Researcher: The site on this DUF6318 domain-containing protein from Mumia flava mixes aromatic and aliphatic side chains with charges of both signs. How does a nanobody cover the greasy parts without stranding a charge?

Target: MPAAAQEQTAEGAAAFVKYWYRLQAHAATTGDTSGLTRASLKNCDPCSLLVDRLNEIYAAGGYYESFPWRPQIVGAKPERKYFVVLTEVSTDSYKFRESSSEPVITVKPKTRHHLFRLRFGTNGWRMLLIANQTRPSA

Starting nanobody: EVQLVESGGGLVQPGGSLRLSCAASGGITSSSQLGWFRQAPGKEREFVAAIKLSGSSPAYADSVKGRFTISADNSKNTAYLQMNSLKPEDTAVYYCAKLILKWADDWGQGTLVTVSS

Predicted starting complex, target first:
């Protein structure tokens, strides 16, 4: 975990979310989901579903060739019990396969908008919620 | 281009049932994963359920397990969400989406479900 992500500040929260995206990319391209699990609270249901899906893909002989998701922090603010971080994620084209018997799929470049809720505890930040967000109007 | 069209929303009393449909077209295969998300006023869209159009790999949010059932008809490129034992907190606009992992990549227009006496 980067040193900047160890502070209970907006900058720390933003740095943790960028780190979390790197953990997701590592899991997608290697099958190693242990970093995502350690960075997530046990009650982060969407985090668990993501980890389970990646484990399922790799158990079936699937993989991601690359995972070029480039997040930009749009906002970060404290809430009463947690911190909220908003991102805009640009992705280049990439390829993946869900199993050894499925075709390789090419994903076109796209922009996505995400929302994160995190908590700061004794051992630093942990992810509480990962969610899609409605994209701002152009 | 992927197109997703939801239908089946409406007004229902607590304890009632509704069945939502999501018809998909444009680059959709049996391997495509479709999911349902919902958004209540003032809240973020939250994951509800997902399935591959082949009918395999159903997944559910904990808040709906045992009450909602997701299914697919690959011949119609359609996913269905059977919602039973509905509660006022299930009130939301329900969106269909095509997924990459658990993230929505393409969205439908939404269909409103209101659970009220």
């Amino acid at each position: 975990m980067p040193a900047a992500a160890q502070e209970q500040t907006a900058e720390g929260a933003a740095a943790f979310v960028k780190y979390w995206y790197r953990l997701q990319a590592h899991a997608a391209t290697t099958g190693d989901t242990s970093g995502l699990t350690r960075a997530s609270l046990k009650n982060c249901d969407p985090c668990s579903l993501l980890v389970d899906r990646l484990n399922e893909i790799y158990a079936a002989g699937g993989y991601y060739e690359s995972f070029p998701w480039r997040p930009q922090i749009v906002g970060a603010k404290p809430e009463r019990k947690y911190f909220v971080v908003l991102t805009e994620v640009s992705t280049d084209s990439y390829k993946f396969r869900e199993s050894s018997s499925e075709p390789v799929i090419t994903v076109k470049p796209k922009t996505r908008h995400h929302l994160f809720r995190l908590r700061f505890g004794t051992n630093g930040w942990r992810m509480l919620l990962i969610a899609n967000q409605t994209r701002p109007s152009a | 281009e992927v197109q997703l069209v939801e239908s089946g929303g409406g007004l229902v009393q607590p304890g009632g049932s509704l069945r939502l449909s999501c018809a998909a077209s444009g680059g959709i295969t049996s391997s495509s994963q479709l999911g349902w998300f919902r958004q209540a006023p003032g809240k973020e869209r939250e994951f509800v359920a997902a399935i591959k159009l082949s009918g395999s790999s159903p997944a559910y949010a904990d808040s709906v397990k045992g009450r909602f059932t997701i299914s697919a008809d690959n011949s119609k490129n359609t996913a269905y969400l059977q919602m039973n034992s509905l509660k006022p907190e299930d009130t939301a606009v329900y969106y269909c989406a095509k997924l990459i992992l658990k993230w929505a990549d393409d969205w439908g227009q939404g269909t409103l479900v209101t659970v009220s006496s």

Modeller: Nothing here has been made or assayed, so every structure and binding effect is a prediction. Numbering runs sequentially along each chain, with no antibody scheme. Each mutant is compared with the parent sequence, meaning the best design so far.

Researcher: Will I100->V/A104->G/D106->H let the binder engage the target more strongly?

Modeller: Yes, more strongly, by prediction, and this becomes the parent sequence. All three mutations lie in CDR3. I100 rests against target F96, whereas valine only grazes target Y64, W69, Y94 and R112. Glycine keeps alanine's backbone hydrogen bond to target N132. Histidine gives up aspartate's salt bridge to target K110, and binder D105 loses its own. Framework E44 gains contact with target A131, and framework D62 a backbone hydrogen bond to target D45. No single mutation can take the credit.

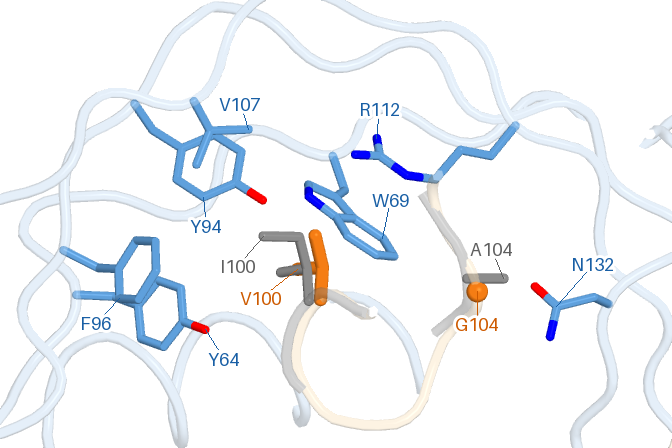
I100->V and A104->G near target Y64, F96 and N132, with old side chains gray, new ones orange and target residues blue. Here and below, any dashes link polar atoms that lie close in one sampled model; the text counts only contacts that most of the models share.

Researcher: Evaluate the effect of A59->P/V100->I/L101->F on affinity.

Modeller: Predicted affinity drops sharply, and the mutant cannot be placed reliably. In the parent, A59 in CDR2 brushes target L49, while L101 in CDR3 nestles among target L50, L54, Y64 and F67. Phenylalanine might crowd that cluster, or proline distort CDR2, but their effects cannot be separated from the change at 100.

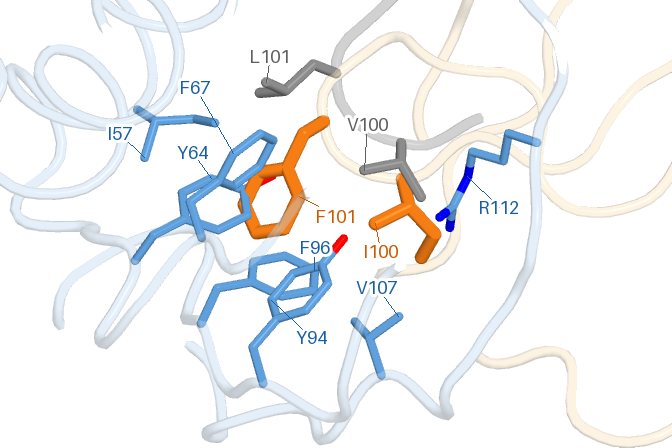
L101->F and V100->I overlaid on the parent's pose, near target Y64, F67 and F96.

Researcher: Does G104->F hurt binding?

Modeller: Yes, it is predicted to hurt badly, leaving no trustworthy pose. Binder G104 hydrogen-bonds to target N132 through its backbone. A large ring may leave that backbone unable to approach so closely.

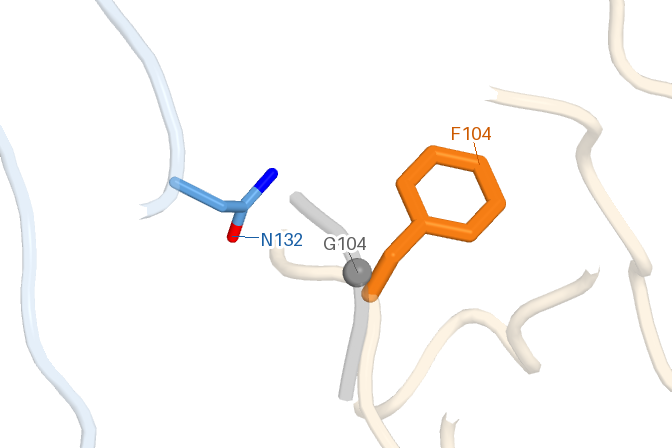
G104->F overlaid on the parent's pose, beside target N132.

Researcher: Will K52->E give a stronger grip on the target?

Modeller: No, a far weaker one is expected, and the binding geometry becomes uncertain. K52 in CDR2 forms a salt bridge with E102 in a target loop. Reversing the charge probably turns attraction into repulsion, with target E98 also nearby.

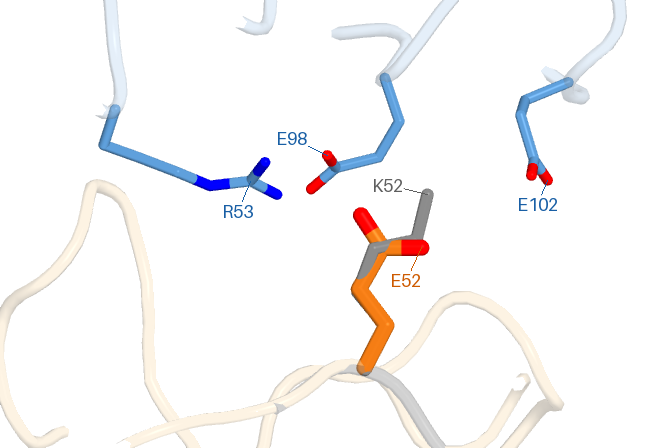
K52->E overlaid on the parent's pose, near target R53, E98 and E102.

Researcher: Evaluate L101->I/K102->L/W103->F for its effect on affinity.

Modeller: Computed affinity decreases greatly. Within CDR3, isoleucine keeps L101's partners. Leucine at 102 stays against target L49 and L50 but loses lysine's contact with target R53, along with the like-charge pairing. Phenylalanine retains target W69, H114 and I130, yet loses tryptophan's reach to W20, F116 and A131 and its hydrogen bond to Q24. Elsewhere, binder D105 regains its salt bridge to target K110, while binder K52 loses its bridge to target E102. The smaller ring, which has no hydrogen-bond donor, is a plausible but unisolated cause.

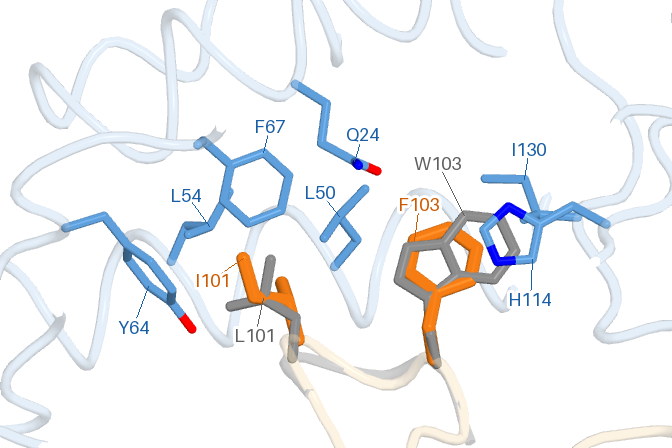
W103->F and L101->I among target Q24, L50, F67, H114 and I130.

Researcher: Is D105->T harmful to binding?

Modeller: Yes, very harmful in the prediction, with no dependable placement. In the parent, this CDR3 aspartate lies against target K110, hydrogen-bonds to it through the backbone and forms a salt bridge with target R112. Threonine is neutral, so the lost charge pairing may matter.

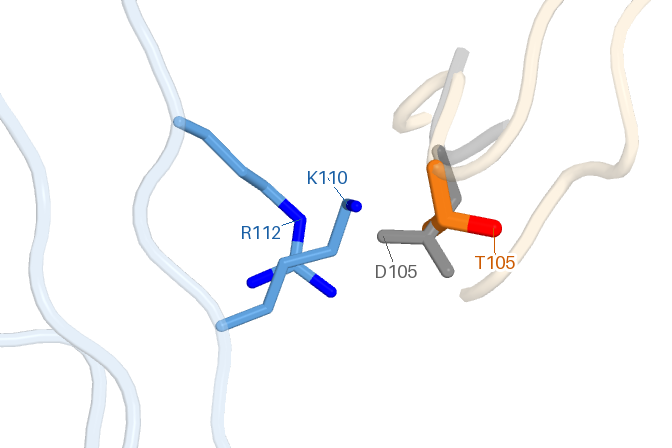
D105->T overlaid on the parent's pose, beside target K110 and R112.

Researcher: Will G104->N make the binder engage more strongly?

Modeller: No, much less strongly, as modelled, and the pose is unreliable. Asparagine is polar and smaller than phenylalanine, yet it also fares poorly. That suggests limited room where the binder's backbone meets target N132.

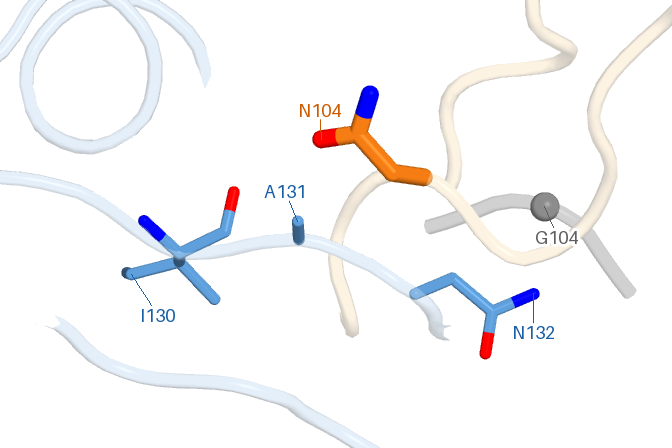
G104->N near target I130, A131 and N132.

Researcher: What does D105->E do to affinity?

Modeller: Predicted affinity falls a long way. Glutamate keeps the backbone hydrogen bond to target K110 and the salt bridge to target R112, adds a salt bridge to K110, and leans on R112 instead of K110. These contacts look favorable and do not explain the loss.

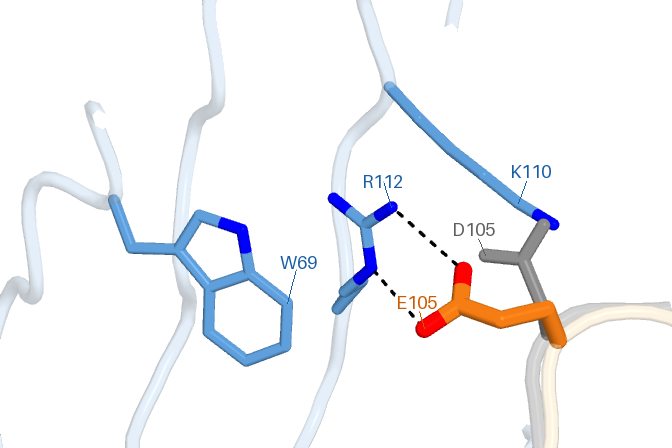
D105->E near target W69, K110 and R112.

Researcher: Does W103->L hurt binding?

Modeller: Yes, severely, according to the prediction, and no convincing complex emerges. Binder W103 spans target W20, W69, H114, F116, I130 and A131 and hydrogen-bonds to target Q24. Leucine keeps the greasiness but probably cannot fill that space, and its side chain cannot make the hydrogen bond.

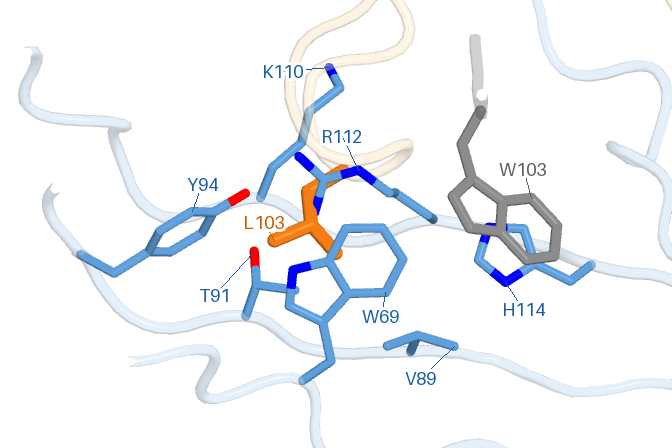
W103->L overlaid on the parent's pose, near target W69, R112 and H114.

Researcher: Will L101->Y strengthen the interaction?

Modeller: No, it is expected to become much weaker, with the binder's position in doubt. Leucine fits between target L50 and L54 on a helix and Y64 and F67 on a loop. Tyrosine's rigid ring and hydroxyl may be too long or too polar for that space.

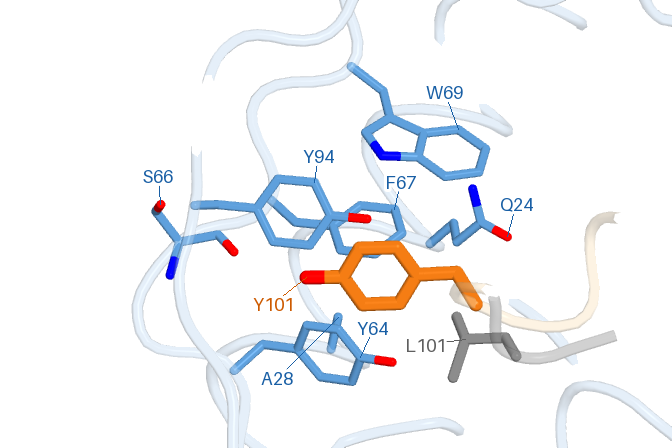
L101->Y overlaid on the parent's pose, near target Q24, Y64, F67 and W69.

Researcher: Evaluate the effect of L101->D on affinity.

Modeller: Modelled affinity decreases steeply, again without a reliable pose. Aspartate branches like leucine, but it would put a charge into the same hydrophobic cluster. Stripping water from that carboxylate is probably costly.

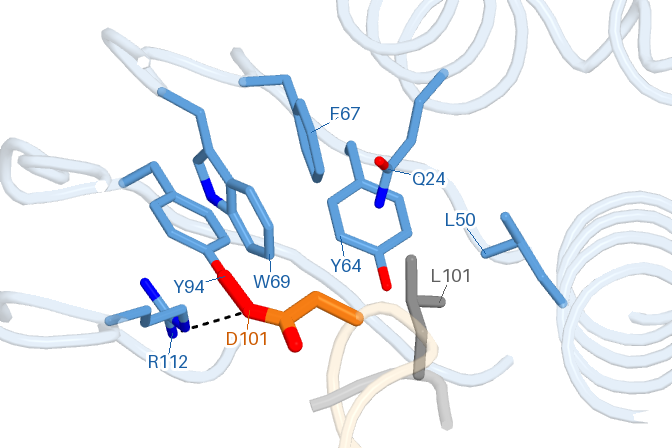
L101->D near target L50, Y64, F67 and W69.

Researcher: Does V100->I hurt binding?

Modeller: No, it is predicted to help, and the mutant becomes the parent sequence. Like valine, isoleucine lightly touches target Y64, Y94 and R112, but it trades W69 for V107. Binder D105 also stops lying against target K110. The extra carbon may fill space better, though such faint contacts explain little. Since this restores the starting residue, the earlier gain appears to come from A104->G, D106->H or both.

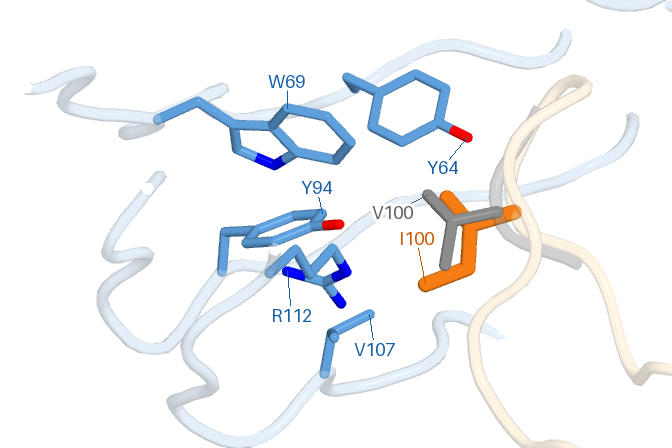
V100->I among target Y64, W69, Y94, V107 and R112.

Researcher: Will S31->G/G104->S/D105->S let the binder engage more strongly?

Modeller: No, far less strongly by prediction, and its placement is uncertain. Glycine removes the CDR1 hydroxyl at 31, where serine hydrogen-bonds to target E102. Serine at 104 adds a side chain beside target N132, and at 105 it removes the charge that pairs with target R112. Any of these could contribute.

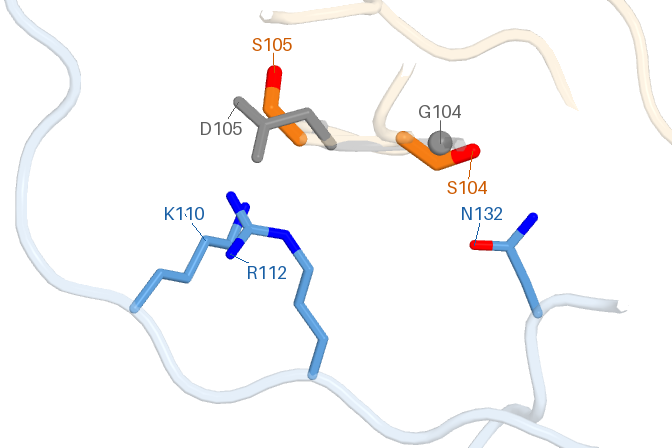
D105->S and G104->S overlaid on the parent's pose, near target K110, R112 and N132.

Researcher: How does S31->T/L101->G/W103->F affect affinity?

Modeller: Expected affinity decreases markedly, with no credible pose. Threonine could in principle keep serine's hydrogen bond to target E102. Glycine, however, removes the side chain that meets target L50, L54, Y64 and F67, and phenylalanine cannot hydrogen-bond to target Q24. Weakened hydrophobic anchoring is a likely reason, though the shares are unknown.

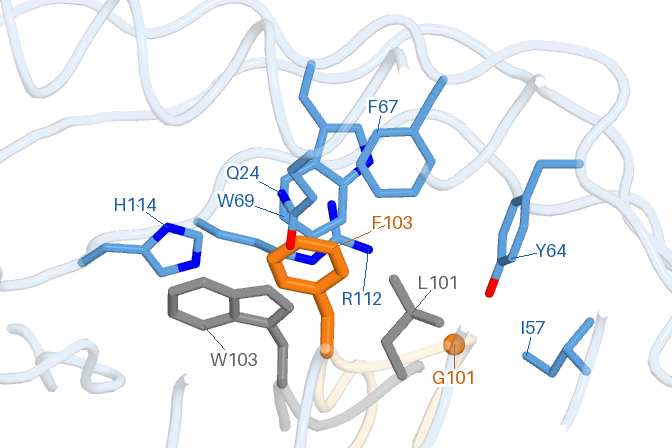
W103->F and L101->G overlaid on the parent's pose, near target Q24, Y64, F67 and H114.

Researcher: Does D105->E hurt binding in the present parent?

Modeller: No, here it is predicted to help, and it is carried forward. Glutamate preserves aspartate's backbone hydrogen bond to target K110 and salt bridge to target R112, and its longer chain also lies along R112. Binder E44 loses contact with target A131. The same mutation scored much worse with valine at 100, the only difference between the two parents. The positions may be coupled, since both have been near R112, but the contacts do not account for the reversal.

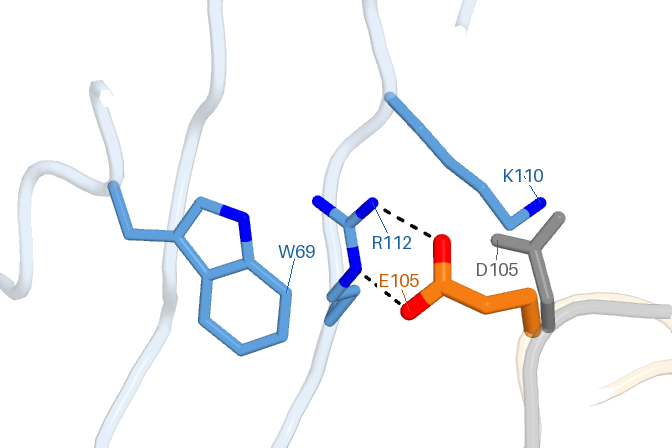
D105->E in the I100 parent, near target W69, K110 and R112.

Researcher: Will L101->Q tighten binding?

Modeller: No, the prediction is much weaker binding and an unsettled pose. Glutamine is uncharged, but its amide still needs hydrogen-bond partners. The target side chains around leucine are largely hydrophobic and probably compensate poorly for lost water.

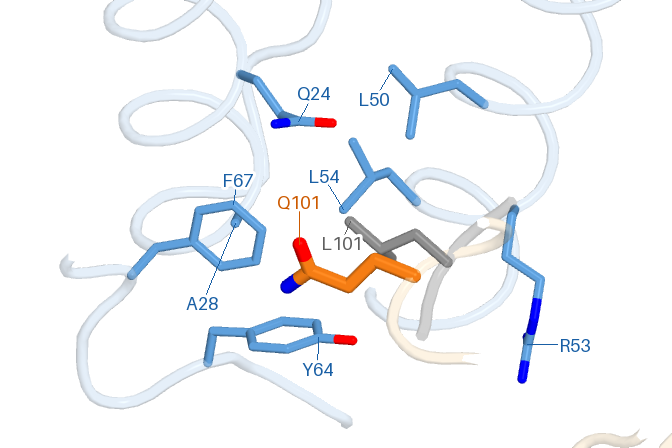
L101->Q overlaid on the parent's pose, among target L50, L54, Y64 and F67.

Researcher: Evaluate the effect of I100->L/K102->D/W103->D on affinity.

Modeller: Predicted affinity drops heavily, and the complex cannot be modelled with confidence. In this parent, I100 sits against target Y64 and F96, while K102 only skims target L50. Replacing binder W103 with aspartate puts a small charged group where a broad ring meets a mostly hydrophobic pocket. I suspect that most, but the mutations are not separated.

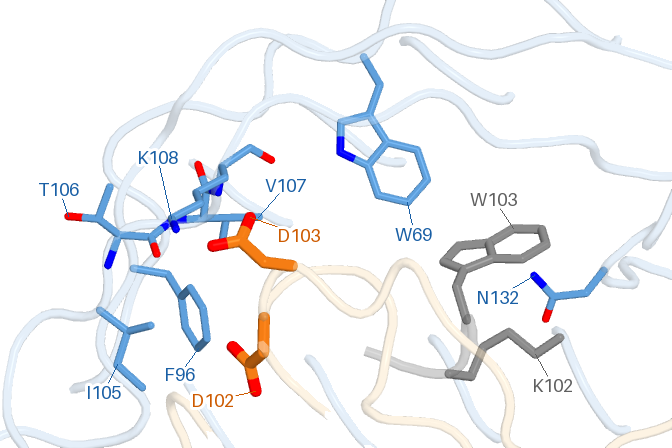
W103->D and K102->D overlaid on the parent's pose, near target W69, F96 and N132.

Researcher: Does L101->F/W103->P/G104->M hurt binding?

Modeller: Yes, a large loss is computed, with no secure pose. Phenylalanine enlarges the residue facing target Y64 and F67. Proline removes the ring that reaches target Q24 and constrains the backbone, while methionine adds bulk beside target N132. All three may disturb the CDR3 fit.

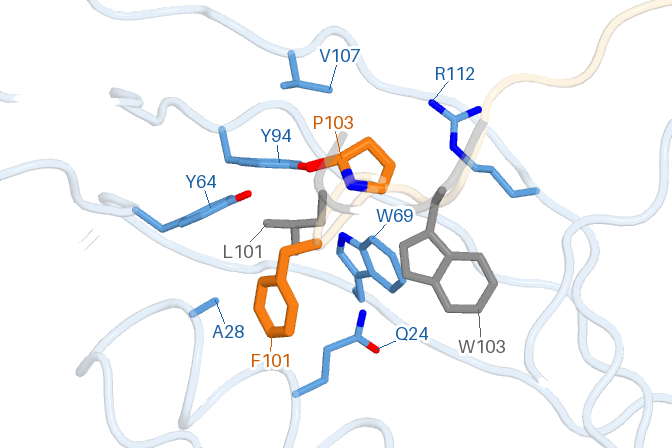
L101->F and W103->P near target Q24, Y64, W69 and Y94.

Researcher: Which design comes out best overall?

Modeller: The one carrying A104->G/D105->E/D106->H, with isoleucine restored at 100. It is predicted to bind far better than the starting nanobody, and its interface is modelled with confidence.

Final sequence: EVQLVESGGGLVQPGGSLRLSCAASGGITSSSQLGWFRQAPGKEREFVAAIKLSGSSPAYADSVKGRFTISADNSKNTAYLQMNSLKPEDTAVYYCAKLILKWGEHWGQGTLVTVSS

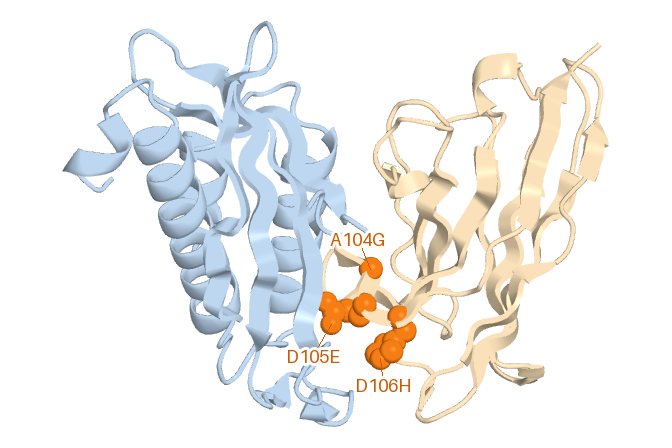
The whole final complex, with the target pale blue, the binder pale orange and side chains that differ from the start as orange spheres.

Researcher: So what does this target want from a binder?

Modeller: The predictions favor a hydrophobic CDR3 core with matched charges around it. Binder 103 suits tryptophan, which fills the pocket around target W69, H114 and I130 and hydrogen-bonds to Q24. Binder 101 suits leucine against target L50, L54, Y64 and F67, and 100 suits isoleucine over valine. Glycine at 104 holds a backbone hydrogen bond to target N132, although its advantage over alanine is never separated from histidine at 106.

Around that core, the predictions favor lysine at binder 52, facing target E98 and E102, and an acid at 105, facing target R112, with glutamate preferred only alongside I100. Binder S31, Q33 and framework E44 add polar contacts to target E102, R53 and R117, respectively, though none is changed alone. They disfavor polar or aromatic replacements at 101, smaller side chains at 103, bulk at 104, a neutral residue at 105 and a negative charge at 52.